# Tuning a minibinder against a bacterial PIN domain-containing protein

Target, a bacterial PIN domain-containing protein: MKFVIDTNVLISALLKDSVTREILLFPSLEFLLPEYALEEVDAHKGEISKRSGLSVEEIDIVLSVLLENISITPISKIKPYLTKADKLIGHIDPFDIPFVALALAVENDGIWSNDKHFENLKGIKVWKTADLINFIS

Starting minibinder, 73 residues: MTLKEIQAKGFERIARRADSFSPEQQRSFAELGAEFKEAFAAIPDDDDDGFSTEEFKRLMRLMHRLRRLLRQQ

Co-folded model of the target and the binder:
């Protein structure tokens, strides 16, 4: 199965959430992340460092390990879908637009997010962390 | 639409809630907002390939600080 992840899923794993890490590293699951989200993580690195107790260098090491199981989708591939994604989610939260655009652009089984902004998203299945625990149990 | 336009929509969302900020948060919003507008103007309107530039990275860092104001209310 293949899931689009939001930035908070990735940040939770960087903050040492063991369940999130276990799912992200599970061999039979595949994950998608828009290239945009890596810049968003980079903008948060100072805060992540403080909250995790890891140096920025240690965060980069953990991130490189997590990214082994995550396919990074180029901006050029999601760009044709940004306007459609805006119509679906932009009025709720504009920062979710790149993730919805990715879900429209690439074949997947839905978006993995715990964010309530996705609860009424039409045409795209949304999975919470609790839903994905069953795949690794 | 462009990644720059997504940042503009995000800024508008924060700005619409500024009246509910504390006086300290309103001062922070005024300062960060001015810096955001300066950084935003420096990015070409149709330059999606520029998201990895230092100018766009600065814009993303400013947006992160602005978004924290919403979480502090």

The target site combined a largely hydrophobic surface (Tyr36, Ile75, Pro94, Phe95, Ile97, Pro98) with charged residues such as Glu39, Glu40, Glu47, Lys79 and Asp86. The binder covered it with helix 1, helix 3 and the loop before helix 3. All structures and binding effects described here came from computation, not measurement.

Each candidate was built on the current lead, initially the starting design, and its substitutions were kept only if it did better.

## 1. K9N+G10W

K9N+G10W likely disfavored complex formation, and heavily. In binder helix 1, Lys9 had formed a salt bridge with target Asp86, while Gly10 had only grazed target Pro94 and Phe95. The variant could not be placed reliably, so lost charge pairing and crowding by tryptophan were only plausible causes.

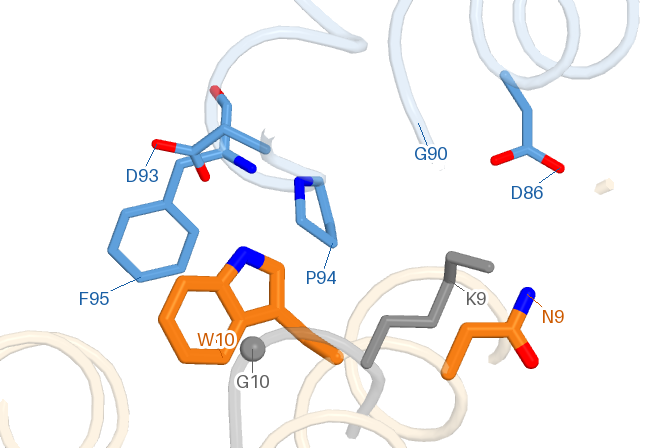
K9N+G10W, with old side chains gray, new ones orange and target residues, including Asp86, Pro94 and Phe95, blue. Only one of the repeated predictions is pictured each time, with dashes for its possible hydrogen bonds; the text counts only contacts that most of the models share.

## 2. I6L+K9R

The I6L+K9R variant's predicted binding fell far short of the current lead's. In binder helix 1, Leu6 kept isoleucine's contacts with target Ile97 and Pro98 and added Tyr36. Binder Arg9 still paired with target Asp86 but left Pro94, and binder Met1, Leu3 and Met60 lost some packing. Preserving the charge was apparently not enough.

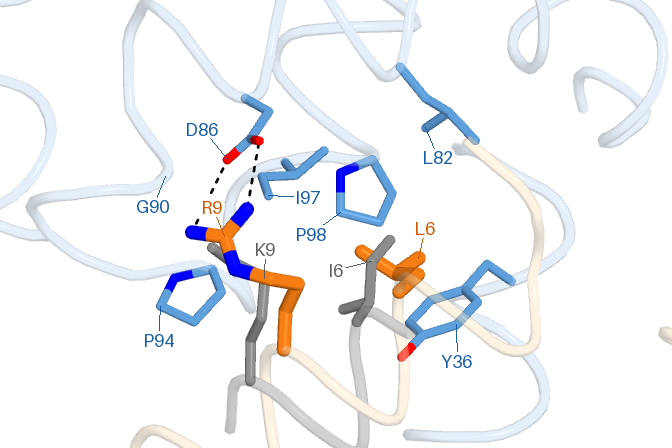
I6L+K9R beside target Tyr36, Asp86, Pro94 and Ile97.

## 3. K9Y+D48I

Relative to the current lead, K9Y+D48I lowered predicted affinity. Binder Tyr9 hydrogen-bonded to the backbone of target Gly90 but gave up the Asp86 salt bridge. In the binder's loop, Ile48 lost aspartate's pairing with target Lys79 and found no replacement. Either missing charge could have been responsible.

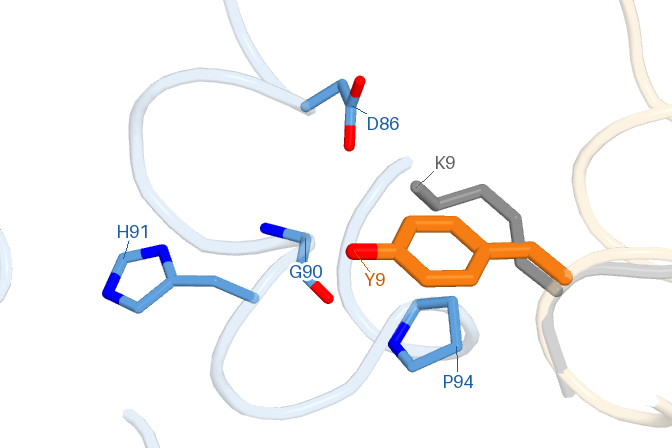
K9Y near target Asp86, Gly90 and Pro94.

## 4. M63Y+R67G

The computed effect of M63Y+R67G on binding was strongly negative. Met63 and Arg67, in binder helix 3, had both rested against target Phe95, with the arginine also pairing with target Glu40. No dependable binding geometry emerged. Glycine necessarily removed that salt bridge and may also have loosened the helix.

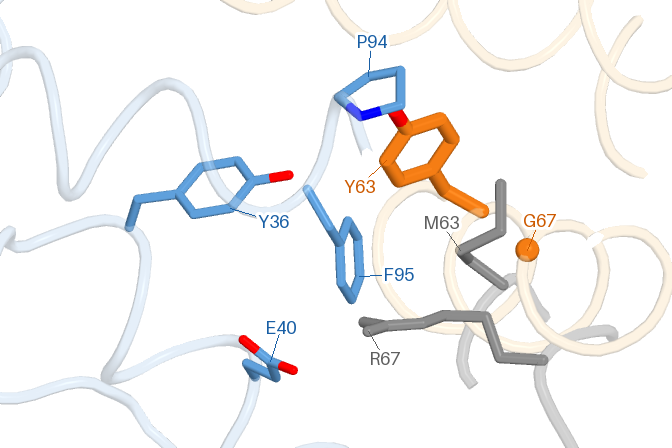
M63Y+R67G beside target Glu40 and Phe95.

## 5. R13Y+R67S

The takeaway for R13Y+R67S was that predicted binding deteriorated. In binder helix 1, Tyr13 settled against target Pro94, which arginine had hardly reached. Binder Ser67, however, lost both target Glu40 and Phe95, which probably outweighed the new packing.

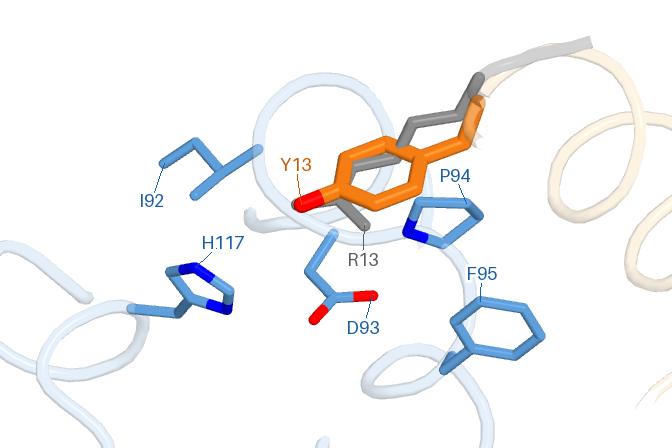
R13Y near target Asp93, Pro94 and Phe95.

## 6. L3A+M60N

L3A+M60N likely hindered complex formation severely. Leu3 in binder helix 1 had touched target Tyr36 and Ile75, and Met60 in helix 3 had covered target Tyr36, Glu39 and Glu40. The shorter replacements made little contact, and binder Gln7 lost its hydrogen bond to target Tyr36. That ring seemed to need hydrophobic cover.

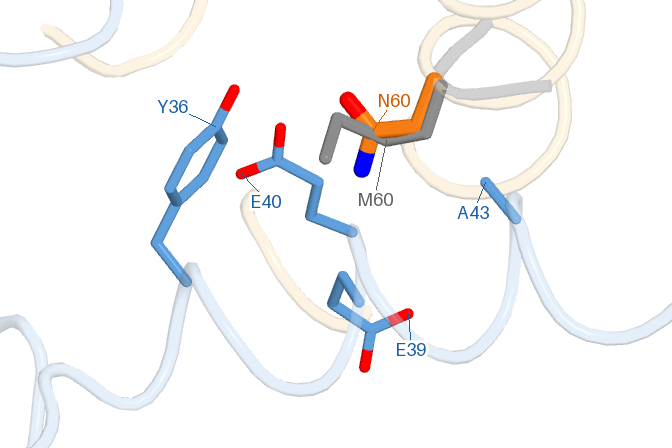
M60N facing target Tyr36, Glu39 and Glu40.

## 7. R13Y+H64Q

The R13Y+H64Q variant outperformed the current lead in predicted binding. Binder Tyr13 replaced arginine's glancing contact with packing against target Pro94 and Phe95, both good partners for an aromatic ring. In binder helix 3, Gln64 kept histidine's contact with target Ala43 and hydrogen bond to His44, but not the bond to Glu47.

Candidate 5 also carried R13Y, so H64Q was evidently a better companion than R67S. This variant became the current lead.

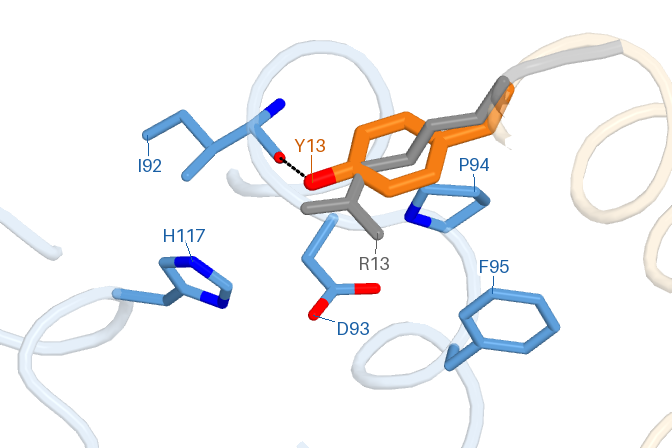
R13Y with target Ile92, Pro94, Phe95 and His117.

## 8. Q64Y+R67K

With the current lead as the baseline, Q64Y+R67K reduced modelled affinity. Binder Tyr64 hydrogen-bonded to target Glu47 instead of His44 and left Ala43. Binder Lys67 retained arginine's partners, target Glu40 and Phe95. Some packing slipped elsewhere, but the contacts did not clearly explain the decline.

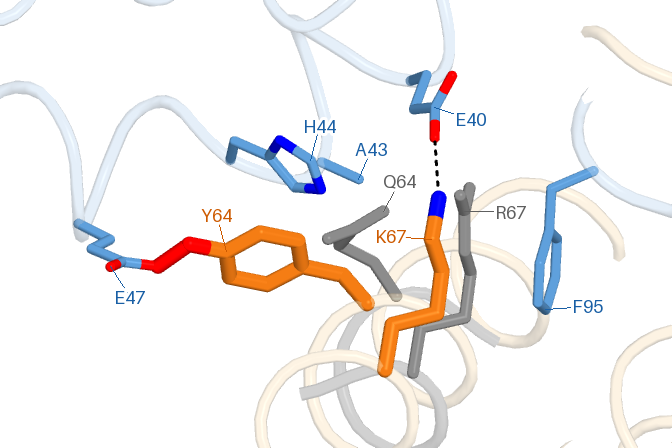
Q64Y+R67K among target Glu40, His44, Glu47 and Phe95.

## 9. F51P+M60N

F51P+M60N had a negative effect on predicted binding. Phe51 in the binder's loop had spanned target Glu35, Tyr36, Glu39 and Ile75, whereas proline reached only Ile75. Binder Asn60 held target Glu39 but lost Tyr36, again suggesting a cost to uncovering that ring.

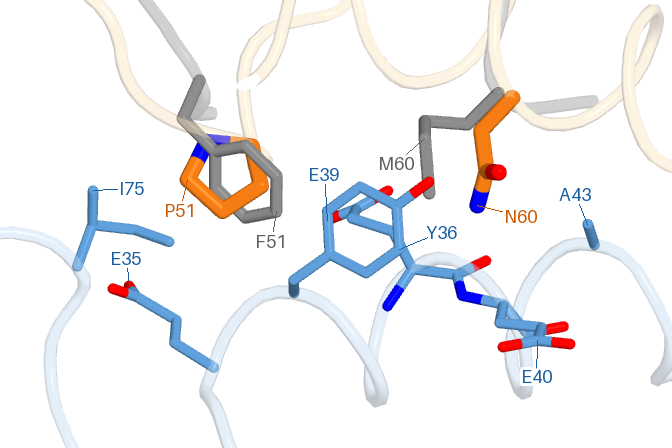
F51P+M60N around target Tyr36, Glu39 and Ile75.

## 10. K9Y+M63F

For K9Y+M63F, the upshot was a sharp drop in expected binding. Binder Lys9 had engaged target Asp86 and Pro94, and binder Met63 had touched target Phe95. The new complex was too uncertain to interpret, although tyrosine could not have preserved the salt bridge.

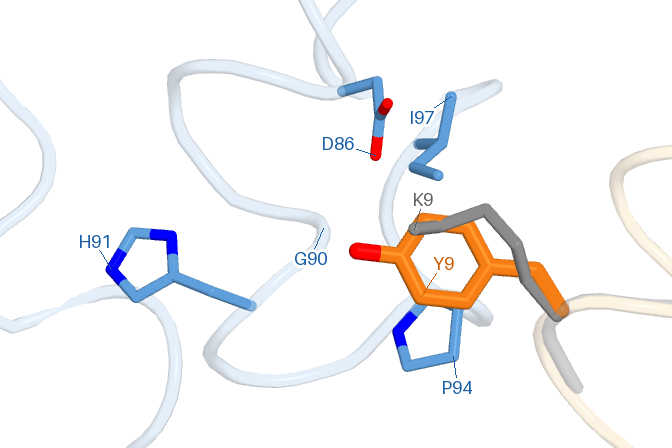
K9Y alongside target Asp86, Pro94 and Ile97.

## 11. G10A+M60F

G10A+M60F likely favored complex formation. Binder Ala10 packed against target Phe95, which glycine had only brushed. Binder Phe60 kept methionine's contacts with target Tyr36 and Glu39 and added Glu40, while binder Arg68 picked up target His44 and a salt bridge to Glu47. Fuller packing and alanine's helix preference may both have helped. The pair joined the current lead.

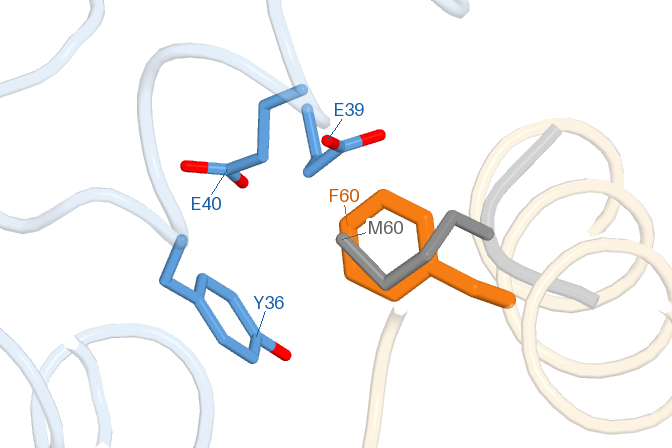
M60F against target Tyr36, Glu39 and Glu40.

## 12. Y13R+F60N

The Y13R+F60N variant's modelled binding lagged far behind the current lead's. Binder Tyr13 had lain across target Asp93, Pro94 and Phe95, whereas arginine offered just a hydrogen bond to the backbone of target Ile92. Binder Asn60 scarcely reached the surface phenylalanine had covered. Polar side chains appeared to be poor substitutes for these rings.

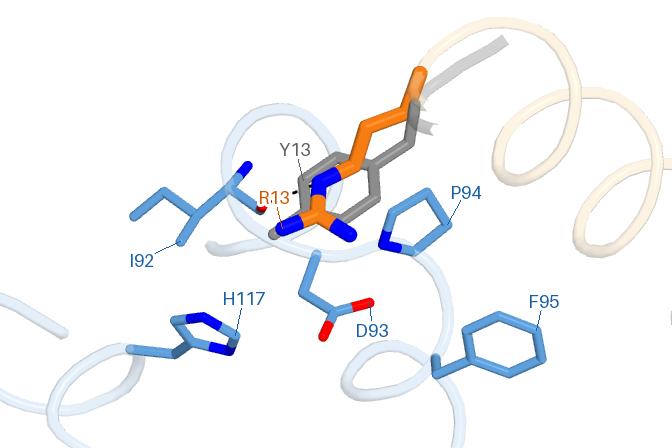
Y13R near target Ile92, Pro94 and Phe95.

## 13. Y13R+R68K

Against the current lead, Y13R+R68K lowered computed affinity. Binder Arg13 traded aromatic packing for a salt bridge with target Asp93. In binder helix 3, Lys68 lost arginine's hold on target His44 and Glu47, perhaps through its shorter reach. The new charge pair apparently did not cover those losses.

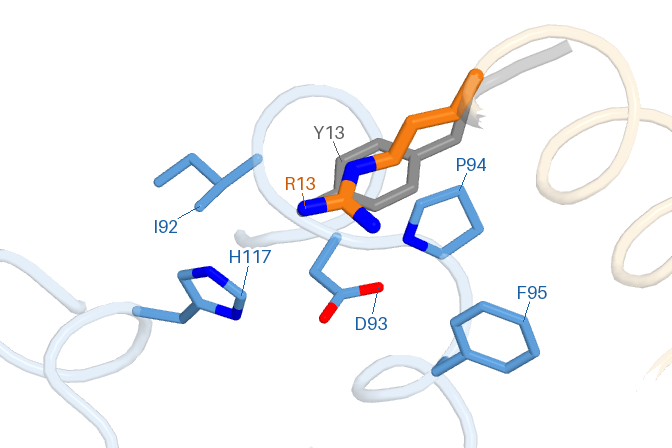
Y13R beside target Asp93, Pro94 and Phe95.

## 14. I6L+A10N

The predicted effect of I6L+A10N on binding was positive. Binder Leu6 kept target Ile97 and exchanged Leu82 for Tyr36 and Pro98. Binder Asn10 touched target Phe95 as alanine had, and binder Ile14 regained contact with that ring. Both substitutions were carried forward.

I6L had also appeared in candidate 2, which cast suspicion on K9R there, although the backgrounds differed.

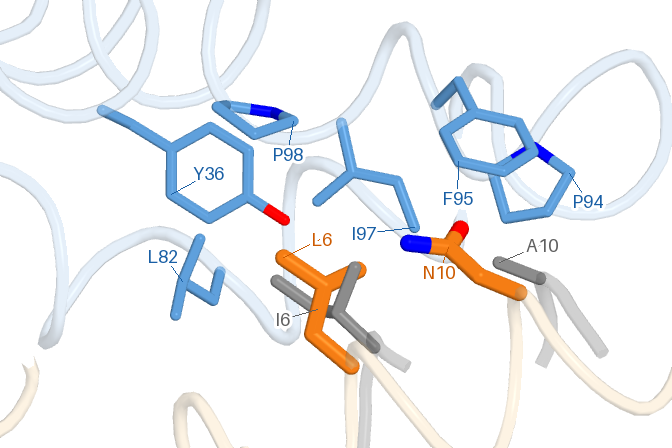
I6L+A10N among target Tyr36, Phe95, Ile97 and Pro98.

## 15. I14D+D48Q

The takeaway for I14D+D48Q was that predicted binding deteriorated badly. Asp14 in binder helix 1 still met target Phe95, but put a charge against a nonpolar ring. Binder Gln48 replaced the salt bridge to target Lys79 with a backbone hydrogen bond. The binder shifted, and its Leu3, Leu6 and Tyr13 lost some packing. Either substitution might have triggered this.

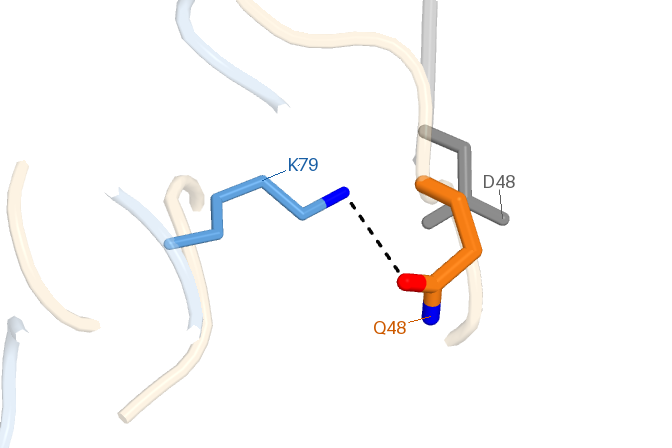
D48Q next to target Lys79.

## 16. T2I+M63V

T2I+M63V likely left complex formation about unchanged. Binder position 2, in the N-terminal loop, made no lasting target contact as either residue. Binder Val63 preserved methionine's contact with target Phe95, suggesting that a smaller hydrophobic group could serve. Neither substitution was kept.

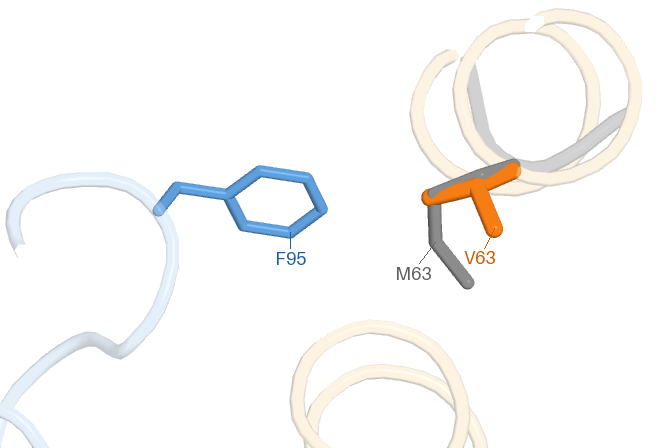
M63V next to target Phe95.

## 17. K9M+Q64E

The K9M+Q64E variant underperformed the current lead in predicted binding. Binder Met9 still touched target Asp86 and Pro94, but without lysine's salt bridge. Binder Glu64 kept the hydrogen bond to target His44 while bringing a probably repulsive charge near target Glu40. Binder Arg61 and Arg68 also lost salt bridges, though Arg71 gained one.

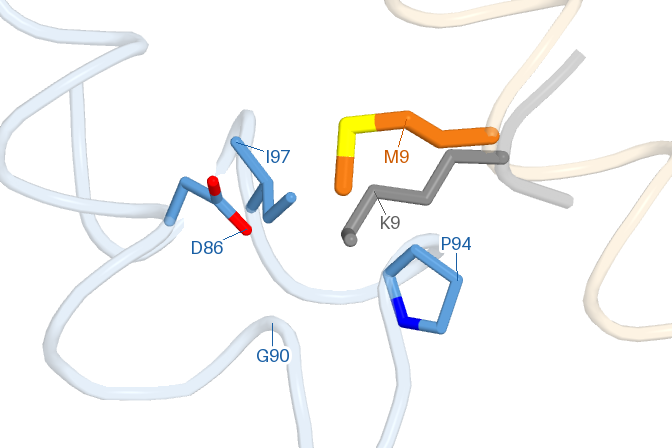
K9M near target Asp86, Gly90, Pro94 and Ile97.

## The final design and what this target wanted

Candidate 14 was the best overall, carrying I6L+G10N+R13Y+M60F+H64Q. Its interface was modelled with confidence, and its predicted binding was far better than the starting design's.

Final sequence: MTLKELQAKNFEYIARRADSFSPEQQRSFAELGAEFKEAFAAIPDDDDDGFSTEEFKRLFRLMQRLRRLLRQQ

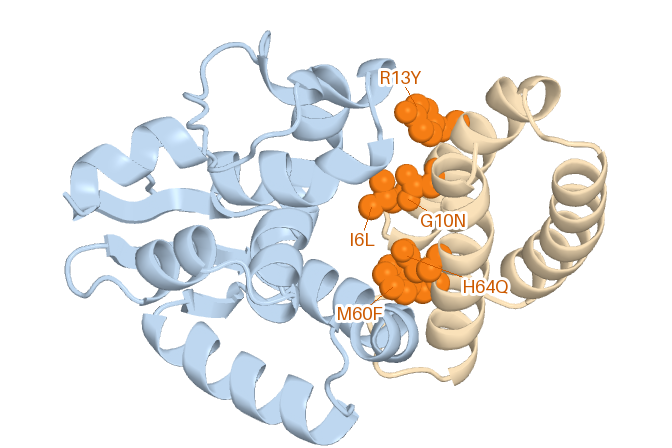
The final complex, with the target pale blue, the binder pale orange and side chains changed from the start as orange spheres.

Substitutions came in pairs, so individual preferences remained inferences. The predictions favored hydrophobic cover on two target patches. Binder Leu3, Leu6, Phe51 and Phe60 surrounded target Tyr36, with binder Gln7 adding a hydrogen bond. Around target Pro94 and Phe95, they favored an aromatic ring at binder position 13, aliphatic side chains at 14 and 63, and a compact alanine or asparagine at 10.

Around those patches, the predictions favored matched charges: binder Lys9, Asp48, Arg61, Arg67 and Arg68 paired with target Asp86, Lys79, Asp42, Glu40 and Glu47, respectively, while neutral binder Gln64 bonded to target His44. They argued against replacing binder Lys9, Asp48 or Arg67, shrinking the side chains over target Tyr36, or placing acids at binder positions 14 and 64. Even swaps between lysine and arginine appeared only in candidates predicted to bind less well.